The target was a DUF5615 domain-containing protein from Nitrososphaerota. The site of interest spanned helix, strand and loop segments and mixed hydrophobic side chains with basic ones.

Target sequence: MTKKMKLLFDVHSQLQYTSNKSEIEKHYEIMCVDHHPELPIGIKDEDIAKVAKKYGYTIVTKDVDFVNYCKNEKIPVGVLRGNRLYLISDSIQLFGEELPNRLFTSD

The starting design, a helical minibinder of 92 residues: NIFTQELPRKTIRQYMAQSREVMKVYRSKADKNEVSDDGLITLFKVWDVLAYSLKHAKRLGDKKLAKEVRELIAELEEIMMRYQRLLYAQNQ

Predicted structure:
Amino acid sequence: MTKKMKLLFDVHSQLQYTSNKSEIEKHYEIMCVDHHPELPIGIKDEDIAKVAKKYGYTIVTKDVDFVNYCKNEKIPVGVLRGNRLYLISDSIQLFGEELPNRLFTSD
Amino acid sequence: NIFTQELPRKTIRQYMAQSREVMKVYRSKADKNEVSDDGLITLFKVWDVLAYSLKHAKRLGDKKLAKEVRELIAELEEIMMRYQRLLYAQNQ
Repeated sequence: MTKKMKLLFDVHSQLQYTSNKSEIEKHYEIMCVDHHPELPIGIKDEDIAKVAKKYGYTIVTKDVDFVNYCKNEKIPVGVLRGNRLYLISDSIQLFGEELPNRLFTSD
Repeated sequence: NIFTQELPRKTIRQYMAQSREVMKVYRSKADKNEVSDDGLITLFKVWDVLAYSLKHAKRLGDKKLAKEVRELIAELEEIMMRYQRLLYAQNQ
């Protein structure tokens, strides 16, 4: 267990990374499409997955089809919805305010 | 009847109703510990439908409808987190 979890943001999750860069980089080691020489804009999903595998990164994507591809190829992947990344073991909040606990009964 | 304004609101409410039906099914599945990877994927798709609905509610300037959609997203996210925890526990 060396250090920060490694996250690779795909083209569709790029904005969430760049808009919240300082918060995310406090806890995670980052690669992002269009922000790395091996991840040019227009890169195909399968080539993103190859880079993630090469460097040991977990893919961050909003695209369910890419999630299915990564699961079938045994590539670590998380689904970004809102400010949370949904992994195999649990979900983690990447940025922003904590969600309200209004679903816990108080009435 | 002229375009746009009425169709987006009606469509939003249809999406909300469909999402509520799916959420009811998946809340029941979580209660019974009937969880799967495909089920979690379905919940992510419901999230996408509601996020799209919220975008359109905001474009209409309908603050009450936008609040209703936001609240439904929060309910869905609770289901998603619970469903994922059960799925992880099942796969251990």

On the target, the helical part of the site included Val64, Val67, Lys71 and Ser89, the strands carried Val79, Arg81, Arg84, Tyr86 and Leu87, and the loops supplied Ile88, Ile92, Leu94, Leu99 and Pro100. All structures and binding outcomes here came from computation, and none was measured.

Each design was made by substitution in the best binder so far, called the reference, and compared with it. The first reference was the starting design, which could not be placed on the target with confidence.

## Design 1: D48L + A74E

Predicted binding was reduced by D48L + A74E. The pair removed a negative charge from binder helix 2 and added one to helix 3. Neither this design nor the reference had a reliable pose, so contacts could not explain the result.

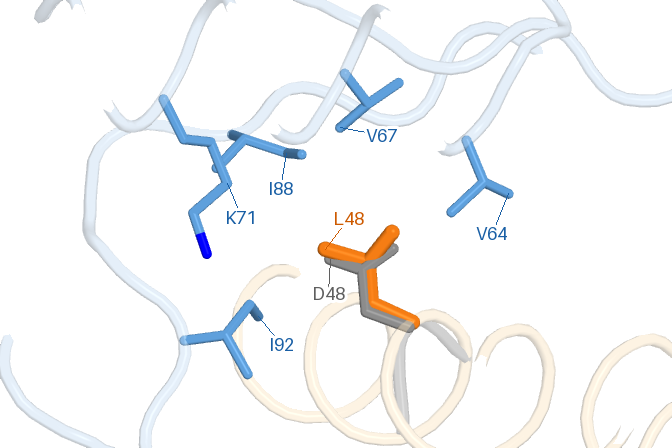
D48L is shown with target Val64, Val67, Lys71, Ile88 and Ile92, with the old side chain in gray, the new one in orange and target residues in blue. The close-ups each come from a single predicted structure, whose polar contacts are dashed; the description keeps to bonds found in a majority of the models.

## Design 2: A74Y

A74Y left predicted binding essentially unchanged. The new tyrosine on helix 3 lay against target Leu99 and Pro100, reasonable partners for an aromatic ring, but this brought no clear advantage and the substitution was not kept.

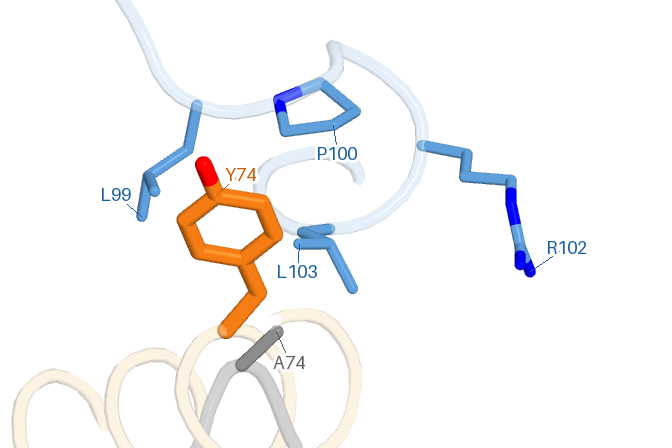
A74Y is shown with target Leu99, Pro100, Arg102 and Leu103.

## Design 3: E71D + E77L

The calculation disfavored E71D + E77L. One glutamate on helix 3 became a shorter acid and the other became hydrophobic. The binder's placement remained uncertain, leaving no contacts to interpret.

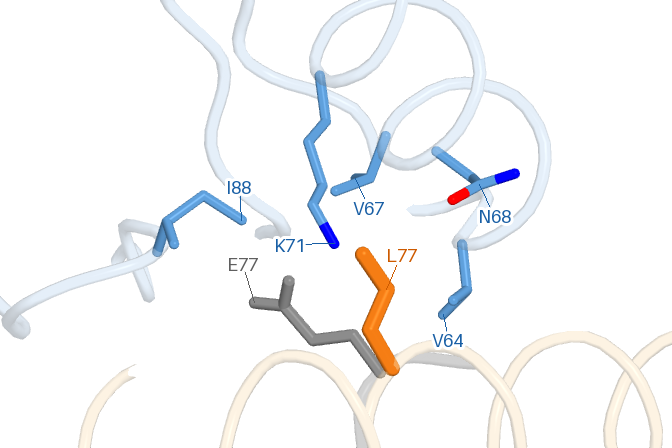
E77L is shown with target Val64, Val67, Asn68, Lys71 and Ile88.

## Design 4: E71A

With E71A, predicted binding stayed about the same. Trimming away this acidic side chain did not settle the binder on the target, and the starting design remained the reference.

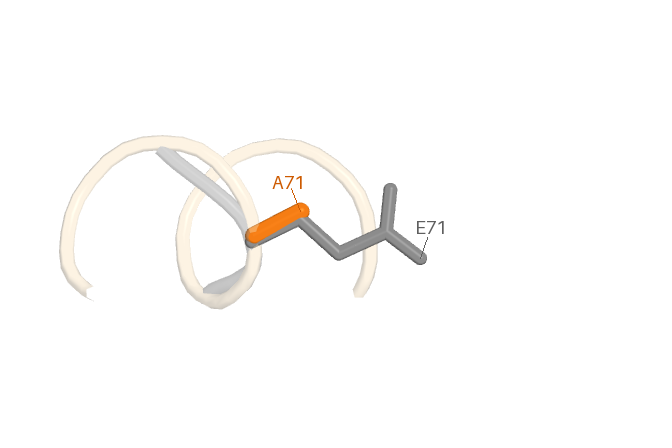
E71A is shown, with no target residue near enough to draw.

## Design 5: K45Q + H56N

The modelled interface improved greatly with K45Q + H56N, and this design became the reference. The binder now adopted a credible pose, although neither Gln45 nor Asn56, both on its helix 2, touched the target consistently. Losing a lysine may have eased the approach to a site bearing several basic residues, but that is an inference, and neither substitution was tested alone.

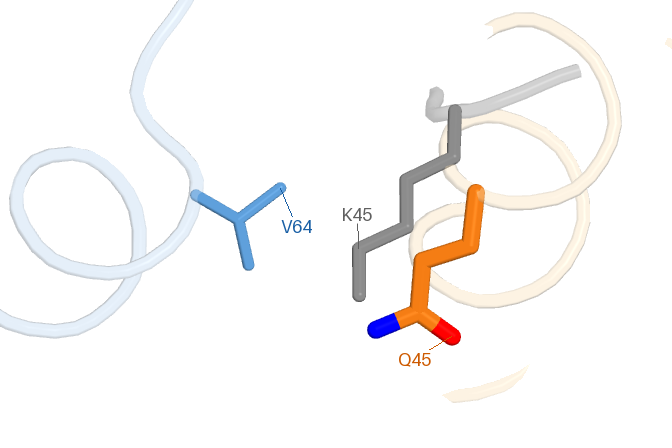
K45Q is shown with target Val64.

## Design 6: Q84E + R85K

Q84E + R85K reduced predicted binding. On binder helix 3, Gln84 had rested against target Tyr86 and Leu99 and hydrogen-bonded to the backbone of target Leu87. Glutamate kept the hydrogen bond and the tyrosine contact and added a salt bridge to target Arg84, but lost Leu99. Binder Arg85 had also touched that leucine, whereas Lys85 found no steady partner.

Elsewhere, binder Asp37 and Ile41 gained packing on target Ile88 and Val67, respectively. Releasing target Leu99 plausibly cost more than these additions returned.

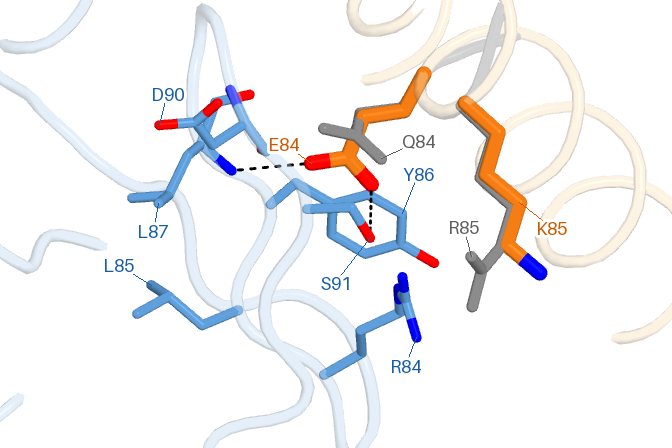
Q84E + R85K is shown with target Arg84, Leu85, Tyr86, Leu87, Asp90 and Ser91.

## Design 7: D37K + L87T

The modelled interface deteriorated sharply with D37K + L87T. Binder Asp37 had sat against target Lys71, close to the like charge of target Asp90, while binder Leu87 had no lasting target contact. The variant had no dependable pose. Lysine may have traded one repulsion for another, or threonine, a poorer helix former, may have weakened helix 3.

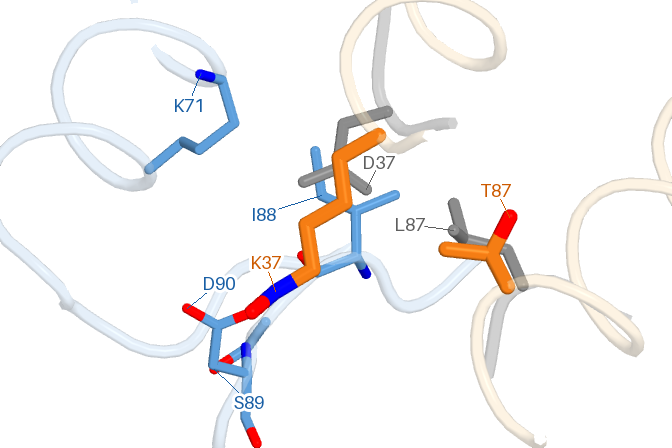
D37K + L87T is shown with target Lys71, Ile88, Ser89 and Asp90.

## Design 8: M81P + Y88F

M81P + Y88F was disfavored by the calculation. Binder Met81 had covered target Arg84 and Tyr86, and proline reached only the tyrosine. Binder Tyr88 had spanned target Ile92 and Leu99, and phenylalanine retained only Ile92. Both positions thus lost packing, and proline, which lacks a backbone NH, may also have distorted helix 3.

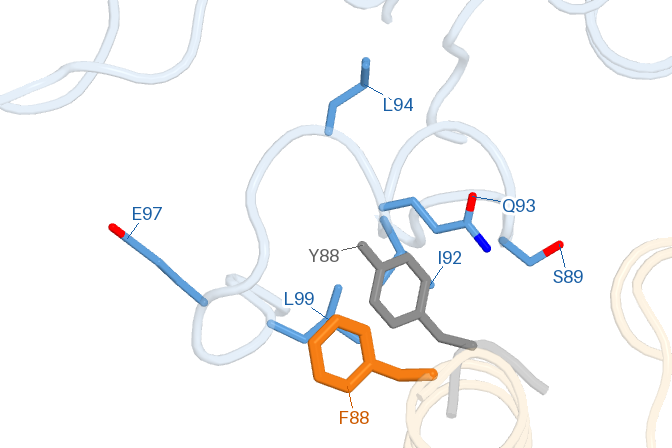
Y88F is shown with target Ser89, Ile92, Leu94 and Leu99.

## Design 9: W47H

Predicted binding fell steeply with W47H. Trp47 on binder helix 2 had lain against target Arg81 and Gly82, and with histidine the pose became uncertain. An indole offers a broad face to an arginine, and in this background the smaller ring apparently could not replace it.

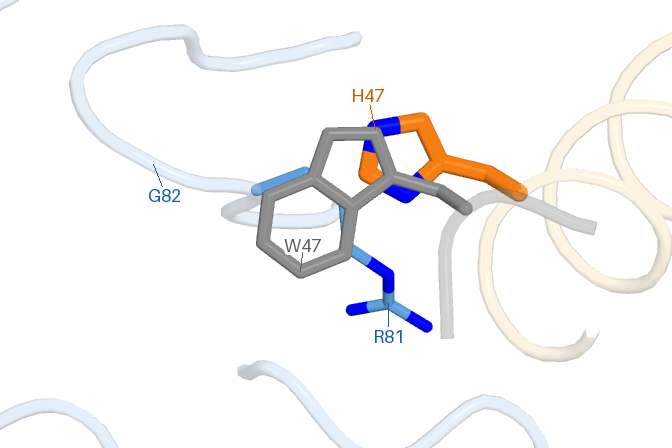
W47H is shown with target Arg81 and Gly82.

## Design 10: R85K + Y88I

With R85K + Y88I, the modelled interface deteriorated. The pose shifted, so that binder Lys85 only grazed target Asp90 and binder Ile88 met target Ile88 and Ser89. The original arginine and tyrosine had both engaged target Leu99, and the tyrosine also Ile92, so losing that hydrophobic loop surface was a likely cost.

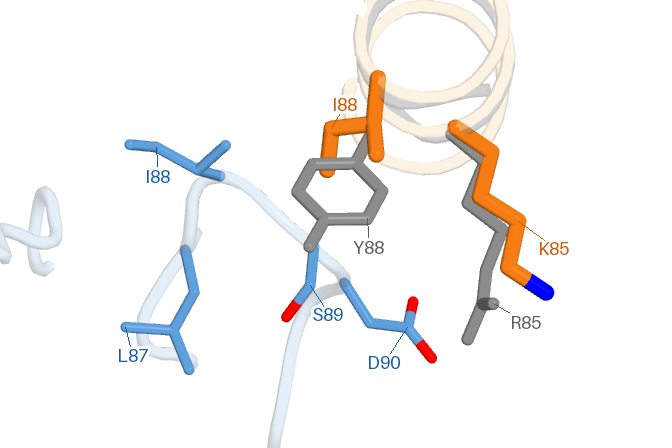
R85K + Y88I is shown with target Leu87, Ile88, Ser89 and Asp90.

## Design 11: L40F + R85E

The calculation strongly disfavored L40F + R85E. Binder Leu40 had only brushed target Ile88, and binder Arg85 had leaned on target Leu99. The variant could not be placed reliably. Extra bulk on helix 2 or the shorter, oppositely charged side chain on helix 3 could have been responsible.

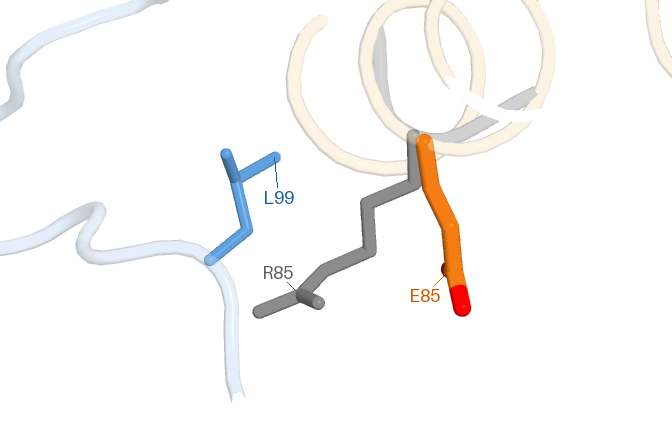
R85E is shown with target Leu99.

## Design 12: R85F + Y88F

R85F + Y88F lowered predicted binding. In a shifted pose, binder Phe85 lay on target Leu103 and Phe104 instead of Leu99, while binder Phe88 met target Ser89 instead of Ile92 and Leu99. Fresh hydrophobic contacts did not appear to make up for those given up.

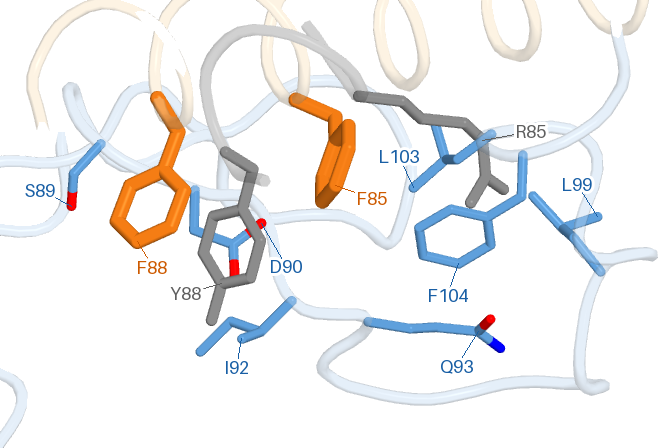
R85F + Y88F is shown with target Ser89, Ile92, Leu99, Leu103 and Phe104.

## Design 13: M80K

M80K alone caused a large drop in predicted binding. Met80 on binder helix 3 had nestled against target Arg81 and Tyr86, and with lysine no convincing pose remained. The two side chains are similar in length, so the likely problem was a positive charge placed beside an arginine, where nonpolar packing had been.

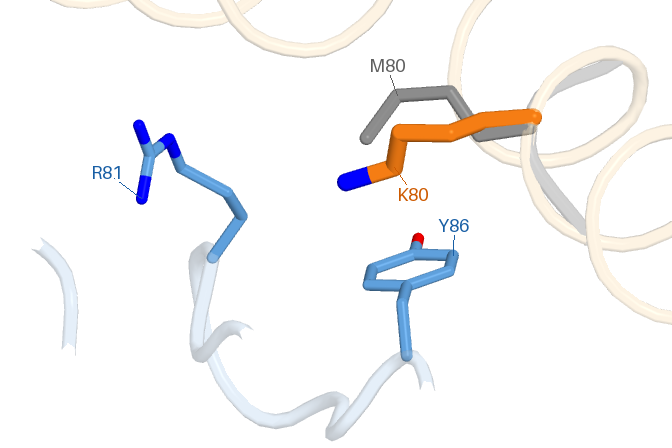
M80K is shown with target Arg81 and Tyr86.

## Design 14: D37Q + E77V

Predicted binding was much reduced by D37Q + E77V. Binder Asp37 had adjoined target Lys71, and binder Glu77 had lightly touched target Arg81, Arg84 and Tyr86. Without the two acids, the pose was no longer well defined. Weaker attraction to these basic residues was a plausible cause, though the substitutions could not be separated.

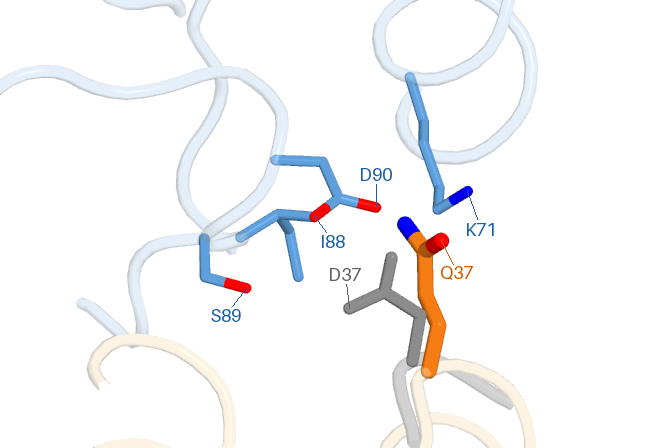
D37Q is shown with target Lys71, Ile88, Ser89 and Asp90.

## Design 15: D37Q + L87Q

D37Q + L87Q was heavily disfavored by the calculation. The binder again lost its defined placement, even though glutamine removed the like-charge pairing with target Asp90. Every design that replaced binder Asp37 fared far worse, suggesting that an acid near target Lys71 mattered. Each carried another substitution, however, here at binder Leu87, which may have supported the fold without a steady target contact.

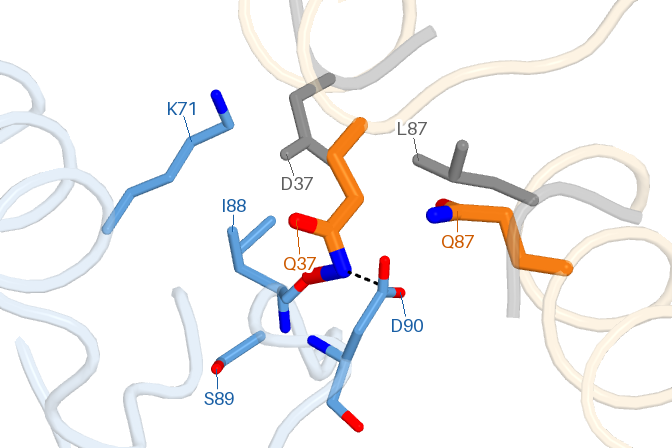
D37Q + L87Q is shown with target Lys71, Ile88, Ser89 and Asp90.

## Design 16: E21A + S28A

E21A + S28A improved predicted binding, and both substitutions were carried forward. Neither helix 1 position engaged the target steadily before or after. Elsewhere, binder Asp37 gained contact with target Ser89, and binder Met81 with target Pro100. Alanine favors helices, so the benefit may have come indirectly through a better-ordered binder.

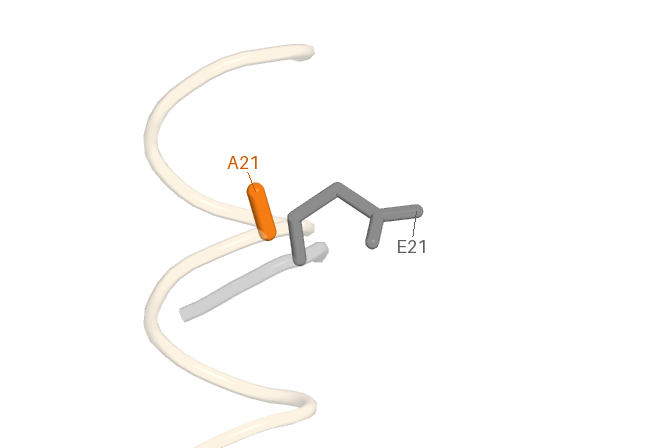
E21A is shown, with no target residue close enough to appear.

## Design 17: Y26K

The calculation favored Y26K, which gave the next reference. Neither tyrosine nor lysine at this helix 1 position held a contact with the target. Binder Asp37 lost a salt bridge to target Lys71, and binder Ile41 lost its packing against target Val64, so the contacts did not explain the gain.

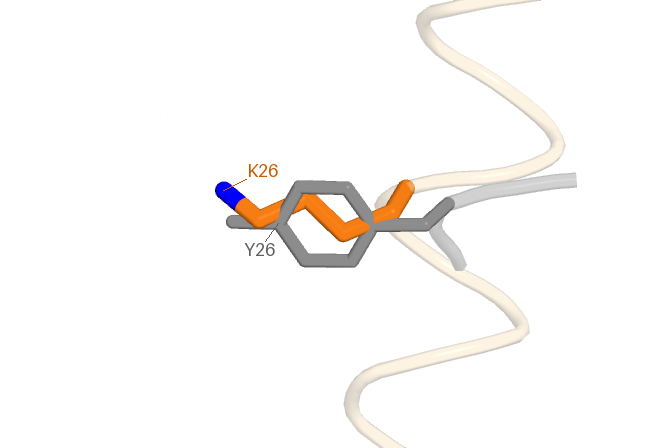
Y26K is shown, with no target residue within drawing range.

## Design 18: Q45K + Y88I

Q45K + Y88I made the modelled interface deteriorate. Binder Gln45 by now touched target Val64, and the restored lysine did too. Binder Tyr88 had reached target Ile92, Leu94 and Leu99, whereas isoleucine missed Leu94, and binder Met81 and Gln84 both lost target Pro100. Thinner coverage of the loop, the returning positive charge, or both may have been responsible.

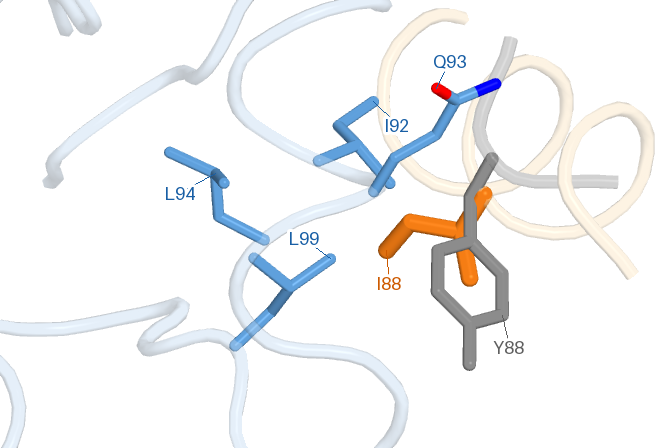
Y88I is shown with target Ile92, Gln93, Leu94 and Leu99.

## Design 19: K29L + W47H

Predicted binding was improved by K29L + W47H, and this design became the reference. Position 29 on binder helix 1 had no stable target contact with either side chain. Binder His47 kept the packing that tryptophan had made against target Arg81 and added a hydrogen bond to it, as an unprotonated ring nitrogen can.

The same histidine had been strongly disfavored in design 9, so its effect depended on context. Leu29 or the earlier helix 1 substitutions may have helped accommodate it, but neither member of this pair could be credited alone.

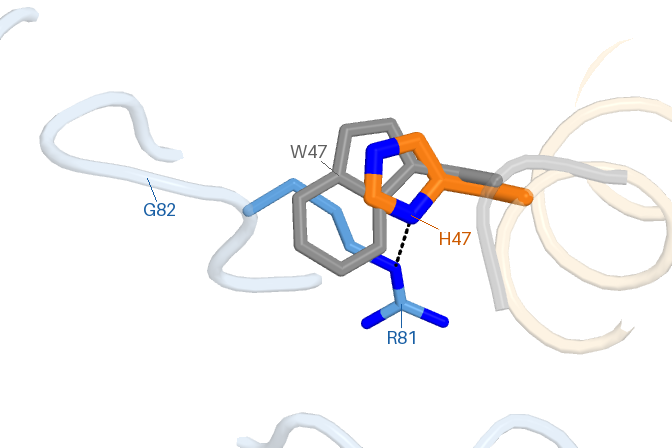
W47H is shown beside target Arg81 and Gly82.

## The final design and what the target favors

Design 19 was the best overall, with a confidently modelled interface and predicted binding far better than at the start. It carried E21A + Y26K + S28A + K29L + K45Q + W47H + H56N.

Final sequence: NIFTQELPRKTIRQYMAQSRAVMKVKRALADKNEVSDDGLITLFQVHDVLAYSLKNAKRLGDKKLAKEVRELIAELEEIMMRYQRLLYAQNQ

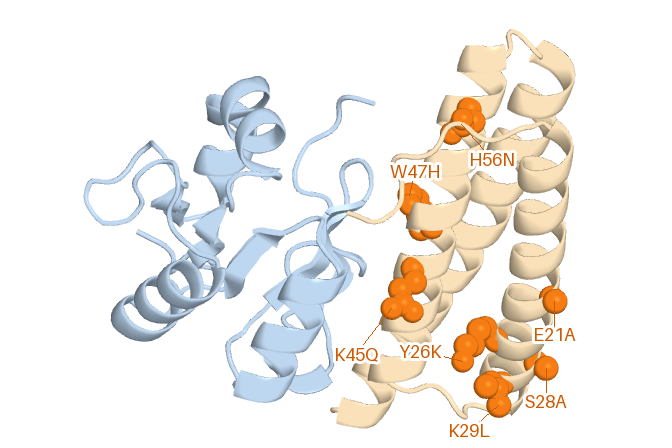
The whole final complex is shown with the target in pale blue, the binder in pale orange and the side chains that differ from the start as orange spheres.

On binder helix 2, the predictions favored acids and hydrogen-bond acceptors around a hydrophobic center. Asp37 hydrogen-bonded to target Ser89, Asp38 paired with target Lys71, and His47 and Asp48 both engaged target Arg81. Between them, Ile41 lay on target Val67 and Asn68, Phe44 on target Val79 and Tyr86, and neutral Gln45 on target Val64.

On binder helix 3, they favored long side chains covering the strands and loop. Met80 and Met81 both met target Tyr86, while Gln84 combined packing with a hydrogen bond to the backbone of target Leu87. Arg85 bonded to the backbone of target Leu99, Tyr88 covered target Ile92, Leu94 and Leu99, and Asn91 bonded to target Ser89.

The calculation disfavored lysine at binder position 80 and, always within paired substitutions, proline at 81 and replacement of Asp37, Gln84, Arg85 or Tyr88. The favored binder kept its hold on target Tyr86 and Leu99, avoided added positive charge beside target Arg81, and benefited from substitutions on helix 1, away from the interface.